User: The target is PhnG, a phosphonate C-P lyase system protein from Bacillota.
Target sequence: MRRRERTEILIQGSEDIAKEFAKEIAMKYKVTVIQKPESALVLLKTRETAKKSLFYLGEMLVTECTVQIQDSIGIGIVKGHREELAQSLAIIDAAYQADLGETRLWSHALENEKKNIQKNLQELNRSILRTKVNFETMDVQ
Starting antibody Fv: VH: QVKLVESGGGVVQPGRSLRLSCEASGFDLSGYLTHWVRQAPGKGLEWVAVISGVLNLKYYADSVKGRFTISRDNSKNTVFMQMDSLRAEDTAVYYCHRETGGGGGYSDYWGQGTLVTVSS VL: DIQMTQSPSTLSASVGDRVTITCRASQSISSKLAWYQQKAGKAPKLLIYKASSLESGVPSRFSGSGSETDFTLTISSLQPDDVATYYCQQNKDAALTFGQGTKVEIK

Predicted structure:
């Protein structure tokens, strides 16, 4: 499971999963906070299809956190004011970078959560009979 | 100083149940992944199940899923495996194995094994 | 599941010979491979972790190499104490899949 996919599952799934994984690591390993959870703004942009030019849609508030476990750095970034989740994501990321044994069991749990997210999305789509609005996020500066 | 001791093996008829225990000393089970690995007579090693030390995440080999249950009691520093609906192919020596963590020095610990024989 | 294919099944060599055992994973496991030694009637003993790292107390005549899908355990000079069955094991997944084993004997 790749880093981006893992992070998407943790954000889109139950918040308690990320918090419990981070708590397991924090109970066993020394977690050094390099950057405390802090708010930041990122620039949203999209591509105009006809001319392939970039359009800026605005700014998105994120919370970001950086931690270290042993010699490995972990980074957590999440939309909104979500300090606890950002820190949990950073701890999880550092645990994967350090190749801690716990992460292999987490990967199994995340595969199951991915299936649950997909199932819920399909059920929602079947219940919606109206037009959807699709958005793309291209890059962040 | 670190030690794992399995117990609870024996001779049983097919369809019966057994409960294996793995008692740890010299370390807390909550810090490690604990596995059951079995070896049928004259055969190779086969992984059976794992339990995480804190979250009680549990995974099973397909051959035992639905019949075996791994569990832990931290107050007794013991991992259990409840084996239901036993079959002849479950006959094996069952080892408790502490997986080496990623947190420092590597160490690998196995118990002595406990024999389970399933026969008529 | 990640399948581990080990060869040969049985190997017979003289004391002092160089012995090579191979292990192939059905998909890339990076370097997440261990080698175990098991003597008759005993629990397995870790020799090599992370494909090439020698476990503490293991004689330096043992070495491991390889990555991704193809791995090798080498005994540079076979000794009588090395008569055992050897297993490779992947630890990329939660399920710790083992090779079929290689029985090493002295001629």
């Amino acid at each position: 499971m790749r880093r981006r996919e893992r992070t998407e599952i943790l954000i889109q799934g139950s918040e308690d999963i990320a918090k419990e994984f981070a708590k397991e690591i924090a109970m066993k390993y020394k977690v050094t906070v390099i950057q405390k959870p802090e708010s930041a703004l990122v620039l949203l942009k999209t591509r105009e299809t006809a001319k392939k030019s970039l359009f800026y849609l605005g700014e998105m508030l994120v919370t970001e956190c950086t931690v270290q476990i042993q010699d490995s750095i972990g980074i957590g970034i999440v939309k909104g004011h979500r300090e606890e989740l950002a820190q949990s994501l950073a701890i999880i990321d550092a645990a994967y970078q350090a190749d801690l044994g716990e992460t292999r069991l987490w990967s199994h749990a995340l595969e199951n959560e991915k299936k649950n997210i997909q199932k819920n999305l399909q059920e929602l789509n079947r219940s919606i009979l109206r037009t959807k609005v699709n958005f793309e996020t291209m890059d962040v500066q | 100083q670190v030690k794992l001791v399995e117990s609870g093996g024996g001779v049983v008829q097919p369809g019966r149940s057994l409960r294996l225990s793995c008692e740890a000393s010299g370390f807390d089970l909550s810090g490690y992944l604990t596995h059951w690995v079995r070896q049928a007579p004259g055969k190779g090693l086969e992984w059976v199940a794992v339990i995480s030390g804190v979250l009680n995440l549990k995974y099973y080999a397909d051959s035992v899923k639905g019949r075996f249950t791994i569990s832990r009691d931290n107050s007794k520093n013991t991992v259990f495996m409840q084996m239901d609906s036993l079959r002849a192919e479950d006959t094996a020596v069952y080892y408790c194995h502490r997986e080496t963590g990623g947190g420092g020095g590597y160490s690998d610990y196995w118990g002595q094994g406990t024999l389970v024989t399933v026969s008529s | 599941d990640i399948q581990m294919t080990q060869s040969p099944s049985t190997l017979s060599a003289s004391v002092g010979d160089r012995v090579t055992i191979t292990c192939r994973a059905s998909q890339s496991i990076s370097s997440k491979l261990a080698w175990y030694q098991q003597k008759a009637g005993k629990a397995p003993k870790l020799l090599i972790y992370k494909a090439s790292s020698l476990e503490s107390g293991v004689p330096s005549r043992f070495s491991g190499s390889g990555s991704e899908t193809d791995f090798t355990l080498t005994i540079s000079s076979l000794q009588p104490d090395d008569v055992a069955t050897y297993y490779c094991q992947q630890n990329k997944d939660a399920a710790l899949t083992f090779g079929q084993g290689t029985k090493v004997e002295i001629k």

Expert: All structures and effects described here are expectations from a prediction model, and real binding may differ.

User: With H: and L: marking the antibody's heavy and light chains, target residues unprefixed, and each chain numbered sequentially, classify the effect of H:L33V/L:K32H on binding as increased, decreased or unchanged.

Expert: Greatly decreased, by prediction. In the starting design, H:L33 in CDR-H1 rests against G101 and L105 on a target helix, and L:K32 in CDR-L1 forms a salt bridge with D99. The variant has no reliable docking position. Valine is shorter and histidine mostly neutral, so either contact could suffer.

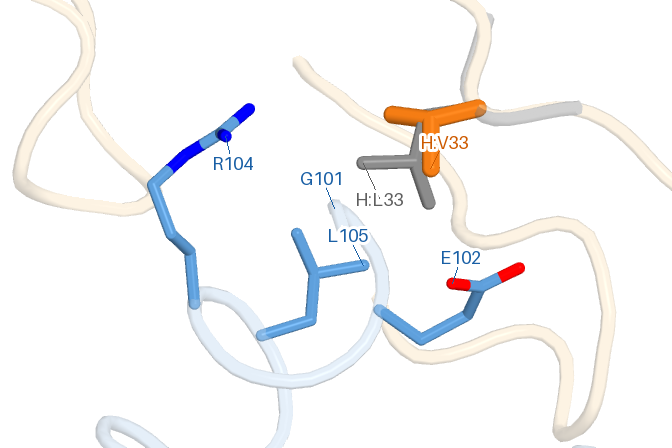
H:L33V near G101 and L105, overlaid on the earlier pose, with the old side chain gray, the new one orange and target residues blue. In every panel, a dashed line is a polar contact in that particular model; the description keeps to bonds found in a majority of the models.

User: Does H:L55I/L:N91Q hurt binding?

Expert: No, predicted binding is essentially unchanged. In CDR-H2, H:I55 keeps leucine's contacts with F21 and E24 but loses E20. In CDR-L3, L:Q91 preserves the hydrogen bond to R104, which uses the binder's backbone and so may tolerate a similar side chain. The starting design remains the running best.

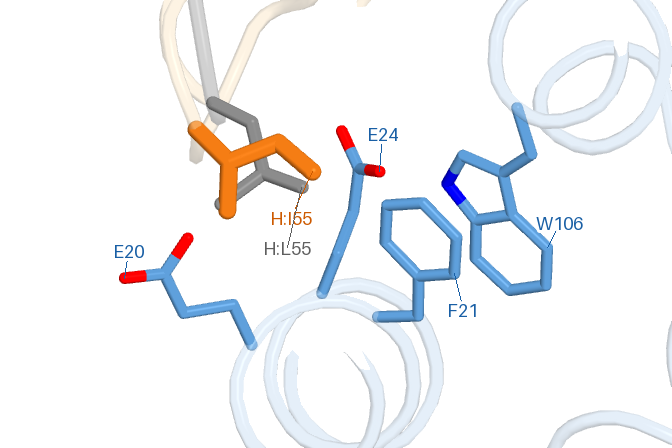
H:L55I beside E20, F21 and E24.

User: After H:V50L/L:D93Y, how well does this binder bind?

Expert: Probably far less well than before. H:V50 touches L105, and the backbone of L:D93 hydrogen-bonds to R104, but the variant cannot be placed with confidence. Both replacements are larger and might crowd these neighbouring target residues.

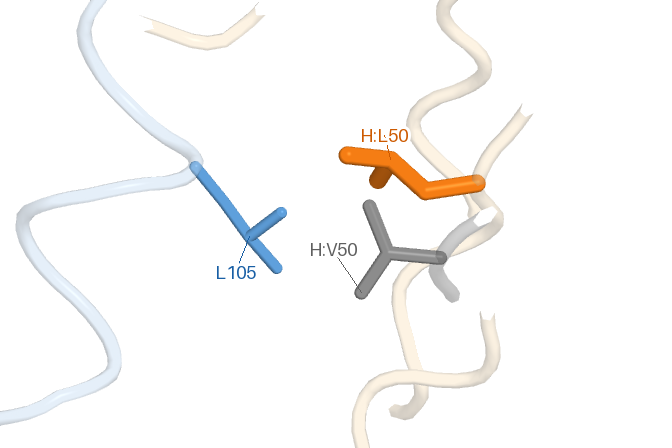
H:V50L next to L105.

User: Is H:G102Y/L:A94P a poorer binder than the running best?

Expert: No, it is predicted to be equivalent, and is not kept. H:G102 in CDR-H3 only grazes Q70 and L100, and tyrosine merely grazes Q70, so its ring finds little use. L:A94 lies against L105, whereas proline makes only faint contact with R104 and L105.

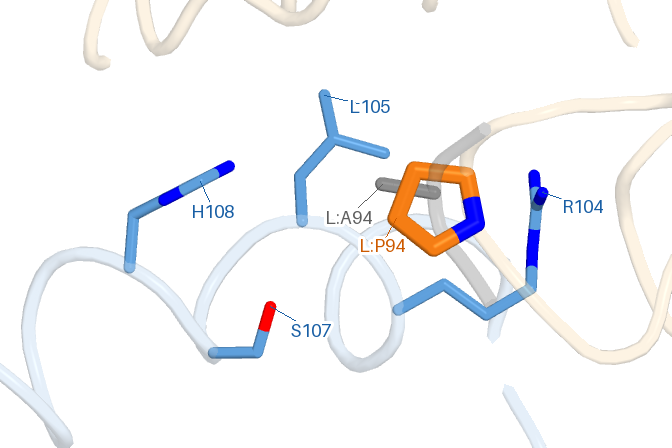
L:A94P near R104 and L105.

User: Is binding increased, decreased or unchanged by H:G103P/L:K92L?

Expert: About unchanged in the model, so neither change is kept. H:G103 brushes Q70 and L100, while proline brushes Q70, A98 and D99. L:92 is at the fringe of R104 as either lysine or leucine. No firm contact is made or broken at either position.

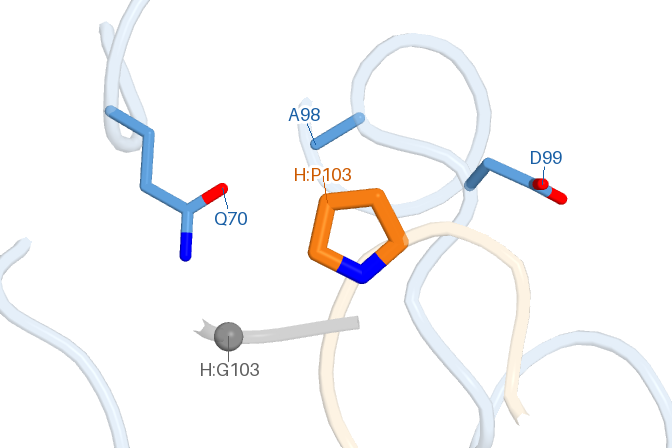
H:G103P near Q70, A98 and D99, with the old binder overlaid on the new pose.

User: Does H:S52V/H:E99S hurt binding?

Expert: Yes, it is expected to hurt badly. H:S52 lightly touches E24 and L105, and H:E99 in CDR-H3 forms a salt bridge with R104. No dependable complex emerges for the variant. Serine cannot replace that negative charge, a plausible cause, though a branched valine at H:52 could also fit poorly.

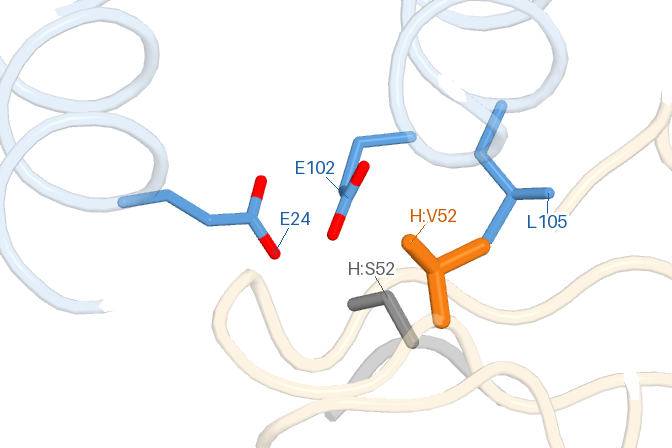
H:S52V near E24 and L105, overlaid on the earlier pose.

User: How well does the binder bind after H:I51F/H:G103F?

Expert: Probably much less well. H:I51 has only marginal contact with L105, as H:G103 does with Q70 and L100, yet the variant's placement becomes uncertain. Such weak contacts do not explain the loss. An aromatic ring might distort either loop.

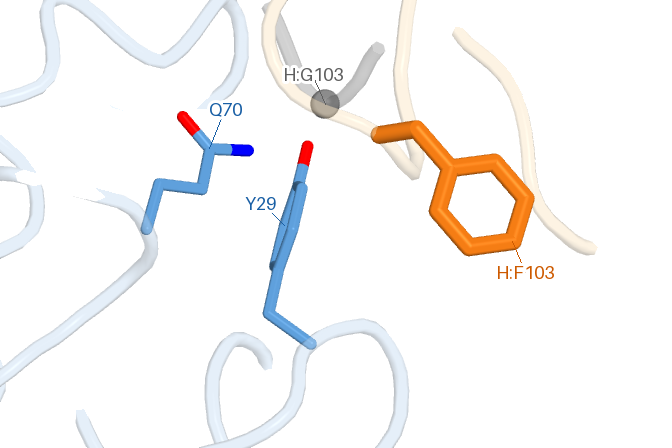
H:G103F near Y29 and Q70.

User: Is H:I51Y/H:Y59I a poorer binder than the running best?

Expert: Yes, far poorer by prediction. H:Y59 hydrogen-bonds to the backbone of L105 and leans against L105 and H108, while H:I51 hardly reaches L105. The variant finds no convincing pose. Isoleucine lacks tyrosine's hydroxyl, but both variants with a ring at H:51 fare badly, so that change is also suspect.

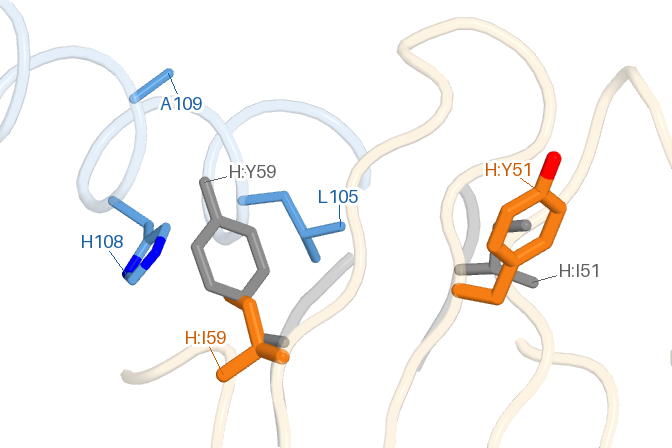
H:Y59I/H:I51Y with L105, H108 and A109.

User: Classify the effect of L:K92Y/L:A94Q on binding.

Expert: Sharply decreased, in the model. L:K92 skims R104 and the small L:A94 sits against L105; after the changes, there is no trustworthy arrangement to inspect. Since leucine at L:92 and proline at L:94 are tolerated, the bulkier tyrosine or longer, polar glutamine may exceed what CDR-L3 accommodates.

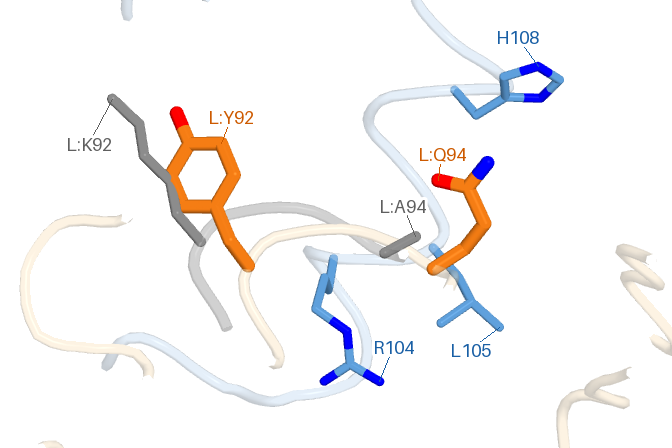
L:A94Q/L:K92Y near R104, L105 and H108.

User: Does H:Y59N/L:K92M hurt binding?

Expert: No, expected binding stays about the same, and the starting design stands. H:N59 loses tyrosine's hydrogen bond and only brushes L105 and H108. L:M92 remains peripheral to R104, and H:V54 gains contact with K28. The tyrosine thus appears dispensable, which strengthens the suspicion about rings at H:51.

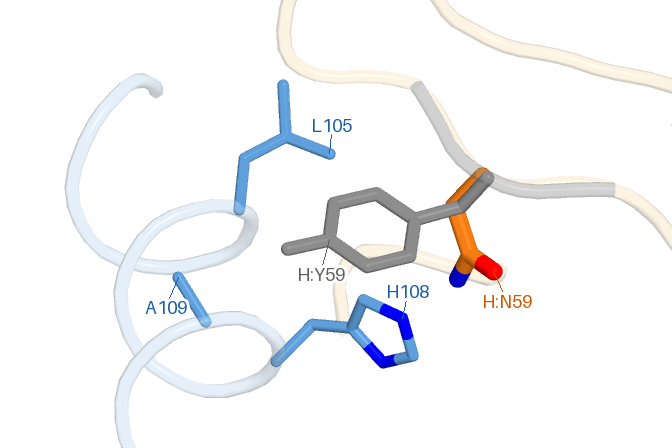
H:Y59N beside L105 and H108.

User: After H:G101M/H:G103R, how well does this binder bind?

Expert: Probably better than before, and this becomes the running best. H:G101 has no lasting contact, whereas methionine reaches K28 and Y29. H:R103 gives up glycine's faint contacts without making stable ones. Elsewhere, H:V54 gains K28 and H:L33 loses the target's G101. Methionine's long nonpolar side chain is the likelier contributor, although the changes are not tested separately.

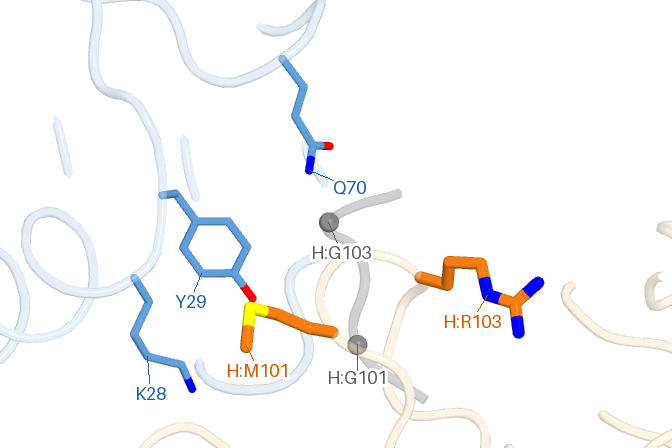
H:G101M/H:G103R near K28, Y29 and Q70.

User: Is H:S52R/H:V54Y a poorer binder than the running best?

Expert: Yes, it is predicted to be much poorer. H:S52 lies at the edge of E24 and L105, and H:V54 rests on E24 and K28. The model cannot settle on a pose for the variant. Arginine might seem suited to the acidic E24, but two large side chains may overfill the space between CDR-H2 and the helices.

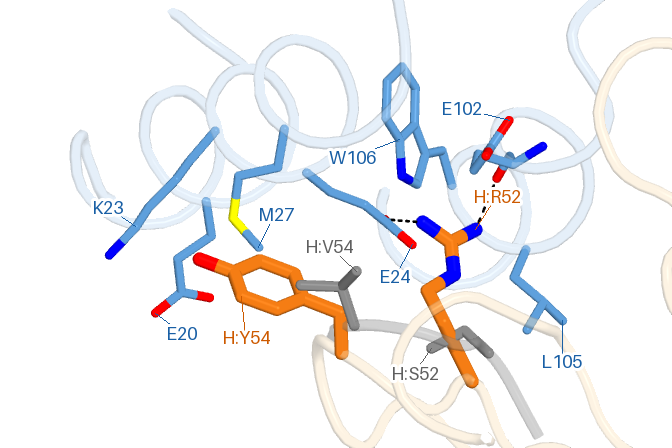
H:S52R/H:V54Y near E24, M27 and L105.

User: Is binding increased, decreased or unchanged by H:G104N/L:N91Y?

Expert: Predicted to decrease, so the pair is dropped. Faint contacts at H:104 move from the target's D99, G101 and R104 to Q70 and D71, while L:91 just skims R104 before and after. H:M101 loses Y29, but H:L33 regains G101, and backbone hydrogen bonds form from H:V54 to E24 and H:R103 to A98. These mixed shifts do not clearly explain the decline.

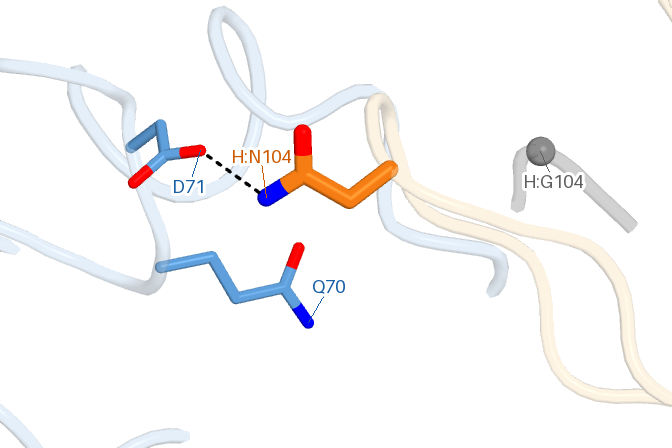
H:G104N near Q70 and D71, with the old binder overlaid on the new pose.

User: Does H:V54Q/H:T100D hurt binding?

Expert: No, it is predicted to help greatly, and becomes the running best. H:T100 has no consistent contact, but aspartate forms a salt bridge with K28, despite the like charge of E102 nearby. H:Q54 trades valine's contacts with E24 and K28 for M27.

H:L57 also gains F21 and A109, and H:M101 forms a backbone-to-backbone hydrogen bond with the target's G101. These gains seem to outweigh the loss of H:L33's contact with E102, H:M101's with Y29 and L:D93's hydrogen bond to R104. The new charge pair is an attractive explanation, but either change could drive the shift.

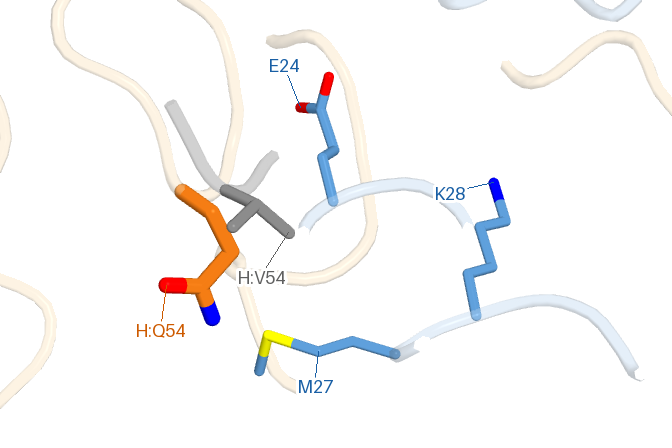
H:V54Q beside E24, M27 and K28.

User: How well does the binder bind after H:L57I/H:D100N?

Expert: Probably less well, so the running best stays. H:I57 keeps F21, L105 and A109 but no longer reaches W106. The neutral H:N100 loses the K28 salt bridge, along with the proximity to E102. H:M101 and L:A94 also lose contact with R104.

New contacts, including a salt bridge from H:R103 to D71 and a backbone bond from H:G102 to the target's G101, apparently fail to compensate. Leucine's shape, aspartate's charge or both may matter.

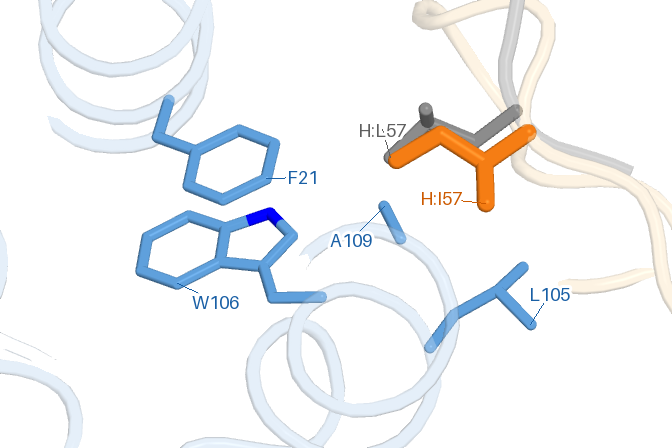
H:L57I among F21, L105, W106 and A109.

User: Is H:G31L/H:G102T a poorer binder than the running best?

Expert: No, it is predicted to bind better, and becomes the running best. In CDR-H1, H:L31 retains glycine's backbone hydrogen bond to K28 and adds side-chain contact, which suits lysine's long nonpolar stem. H:T102 settles against L100, where glycine only grazes Y29, Q70 and L100.

H:R103 now hydrogen-bonds to the backbone of Q97, touches A98 and shares a backbone-to-backbone bond with it. Threonine may steady the loop, though its contribution cannot be separated from leucine's.

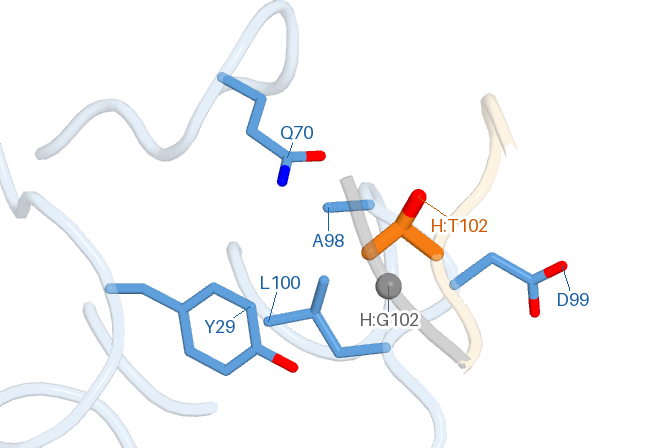
H:G102T near Q70, A98 and L100.

User: Classify the effect of L:N91E/L:K92Q on binding.

Expert: Greatly decreased, by prediction, so neither is kept. L:E91 loses asparagine's backbone hydrogen bond to R104 and forms no salt bridge, despite the complementary charge. L:92 stays marginal. In the heavy chain, H:D100 loses its K28 salt bridge and moves away from E102, and H:M101 loses its backbone bond to the target's G101. This suggests that a light-chain change can unseat CDR-H3.

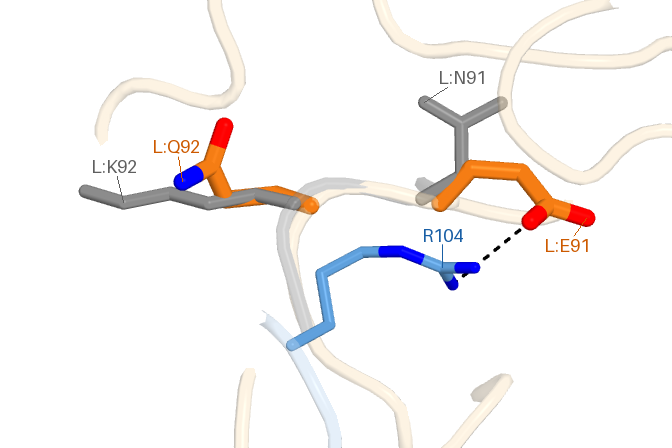
L:N91E/L:K92Q beside R104.

User: Which design is best overall?

Expert: It carries H:G31L/H:V54Q/H:T100D/H:G101M/H:G102T/H:G103R, with the light chain unchanged. It is predicted to bind far better than the starting design, and its modelled interface is confident.
Final sequence: VH: QVKLVESGGGVVQPGRSLRLSCEASGFDLSLYLTHWVRQAPGKGLEWVAVISGQLNLKYYADSVKGRFTISRDNSKNTVFMQMDSLRAEDTAVYYCHREDMTRGGYSDYWGQGTLVTVSS VL: DIQMTQSPSTLSASVGDRVTITCRASQSISSKLAWYQQKAGKAPKLLIYKASSLESGVPSRFSGSGSETDFTLTISSLQPDDVATYYCQQNKDAALTFGQGTKVEIK

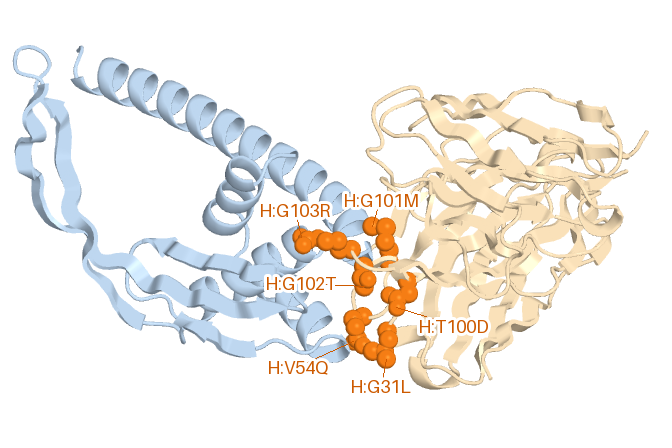
The final complex, with the target pale blue, the binder pale orange and side chains that differ from the start as orange spheres.

User: What does this target want from a binder?

Expert: The predictions favor nonpolar cover for its helices, with charges placed against specific partners. H:L33, H:V50, H:L57 and the small L:A94 surround L105, with H:L57 also reaching W106 and A109. Leucine or isoleucine at H:55 covers F21 and E24, and H:Q54 meets E24 and M27. H:E99 pairs with R104, L:K32 with D99, and H:D100 with K28, which H:L31 and H:Y32 also flank. L:N91 holds R104 through its backbone.

They also favor giving CDR-H3 side chains in place of some glycines: a long nonpolar H:M101 against the target's G101 and R104, a compact H:T102 against L100, and a hydrogen-bonding H:R103 at Q97 and A98. H:59 and L:92 tolerate some variety.

Changes to avoid include removing those charges, putting rings at H:51, adding bulk at H:50, H:52 or L:93, and placing glutamate or tyrosine at L:91. Each appears only alongside another change, so these cautions remain inferences.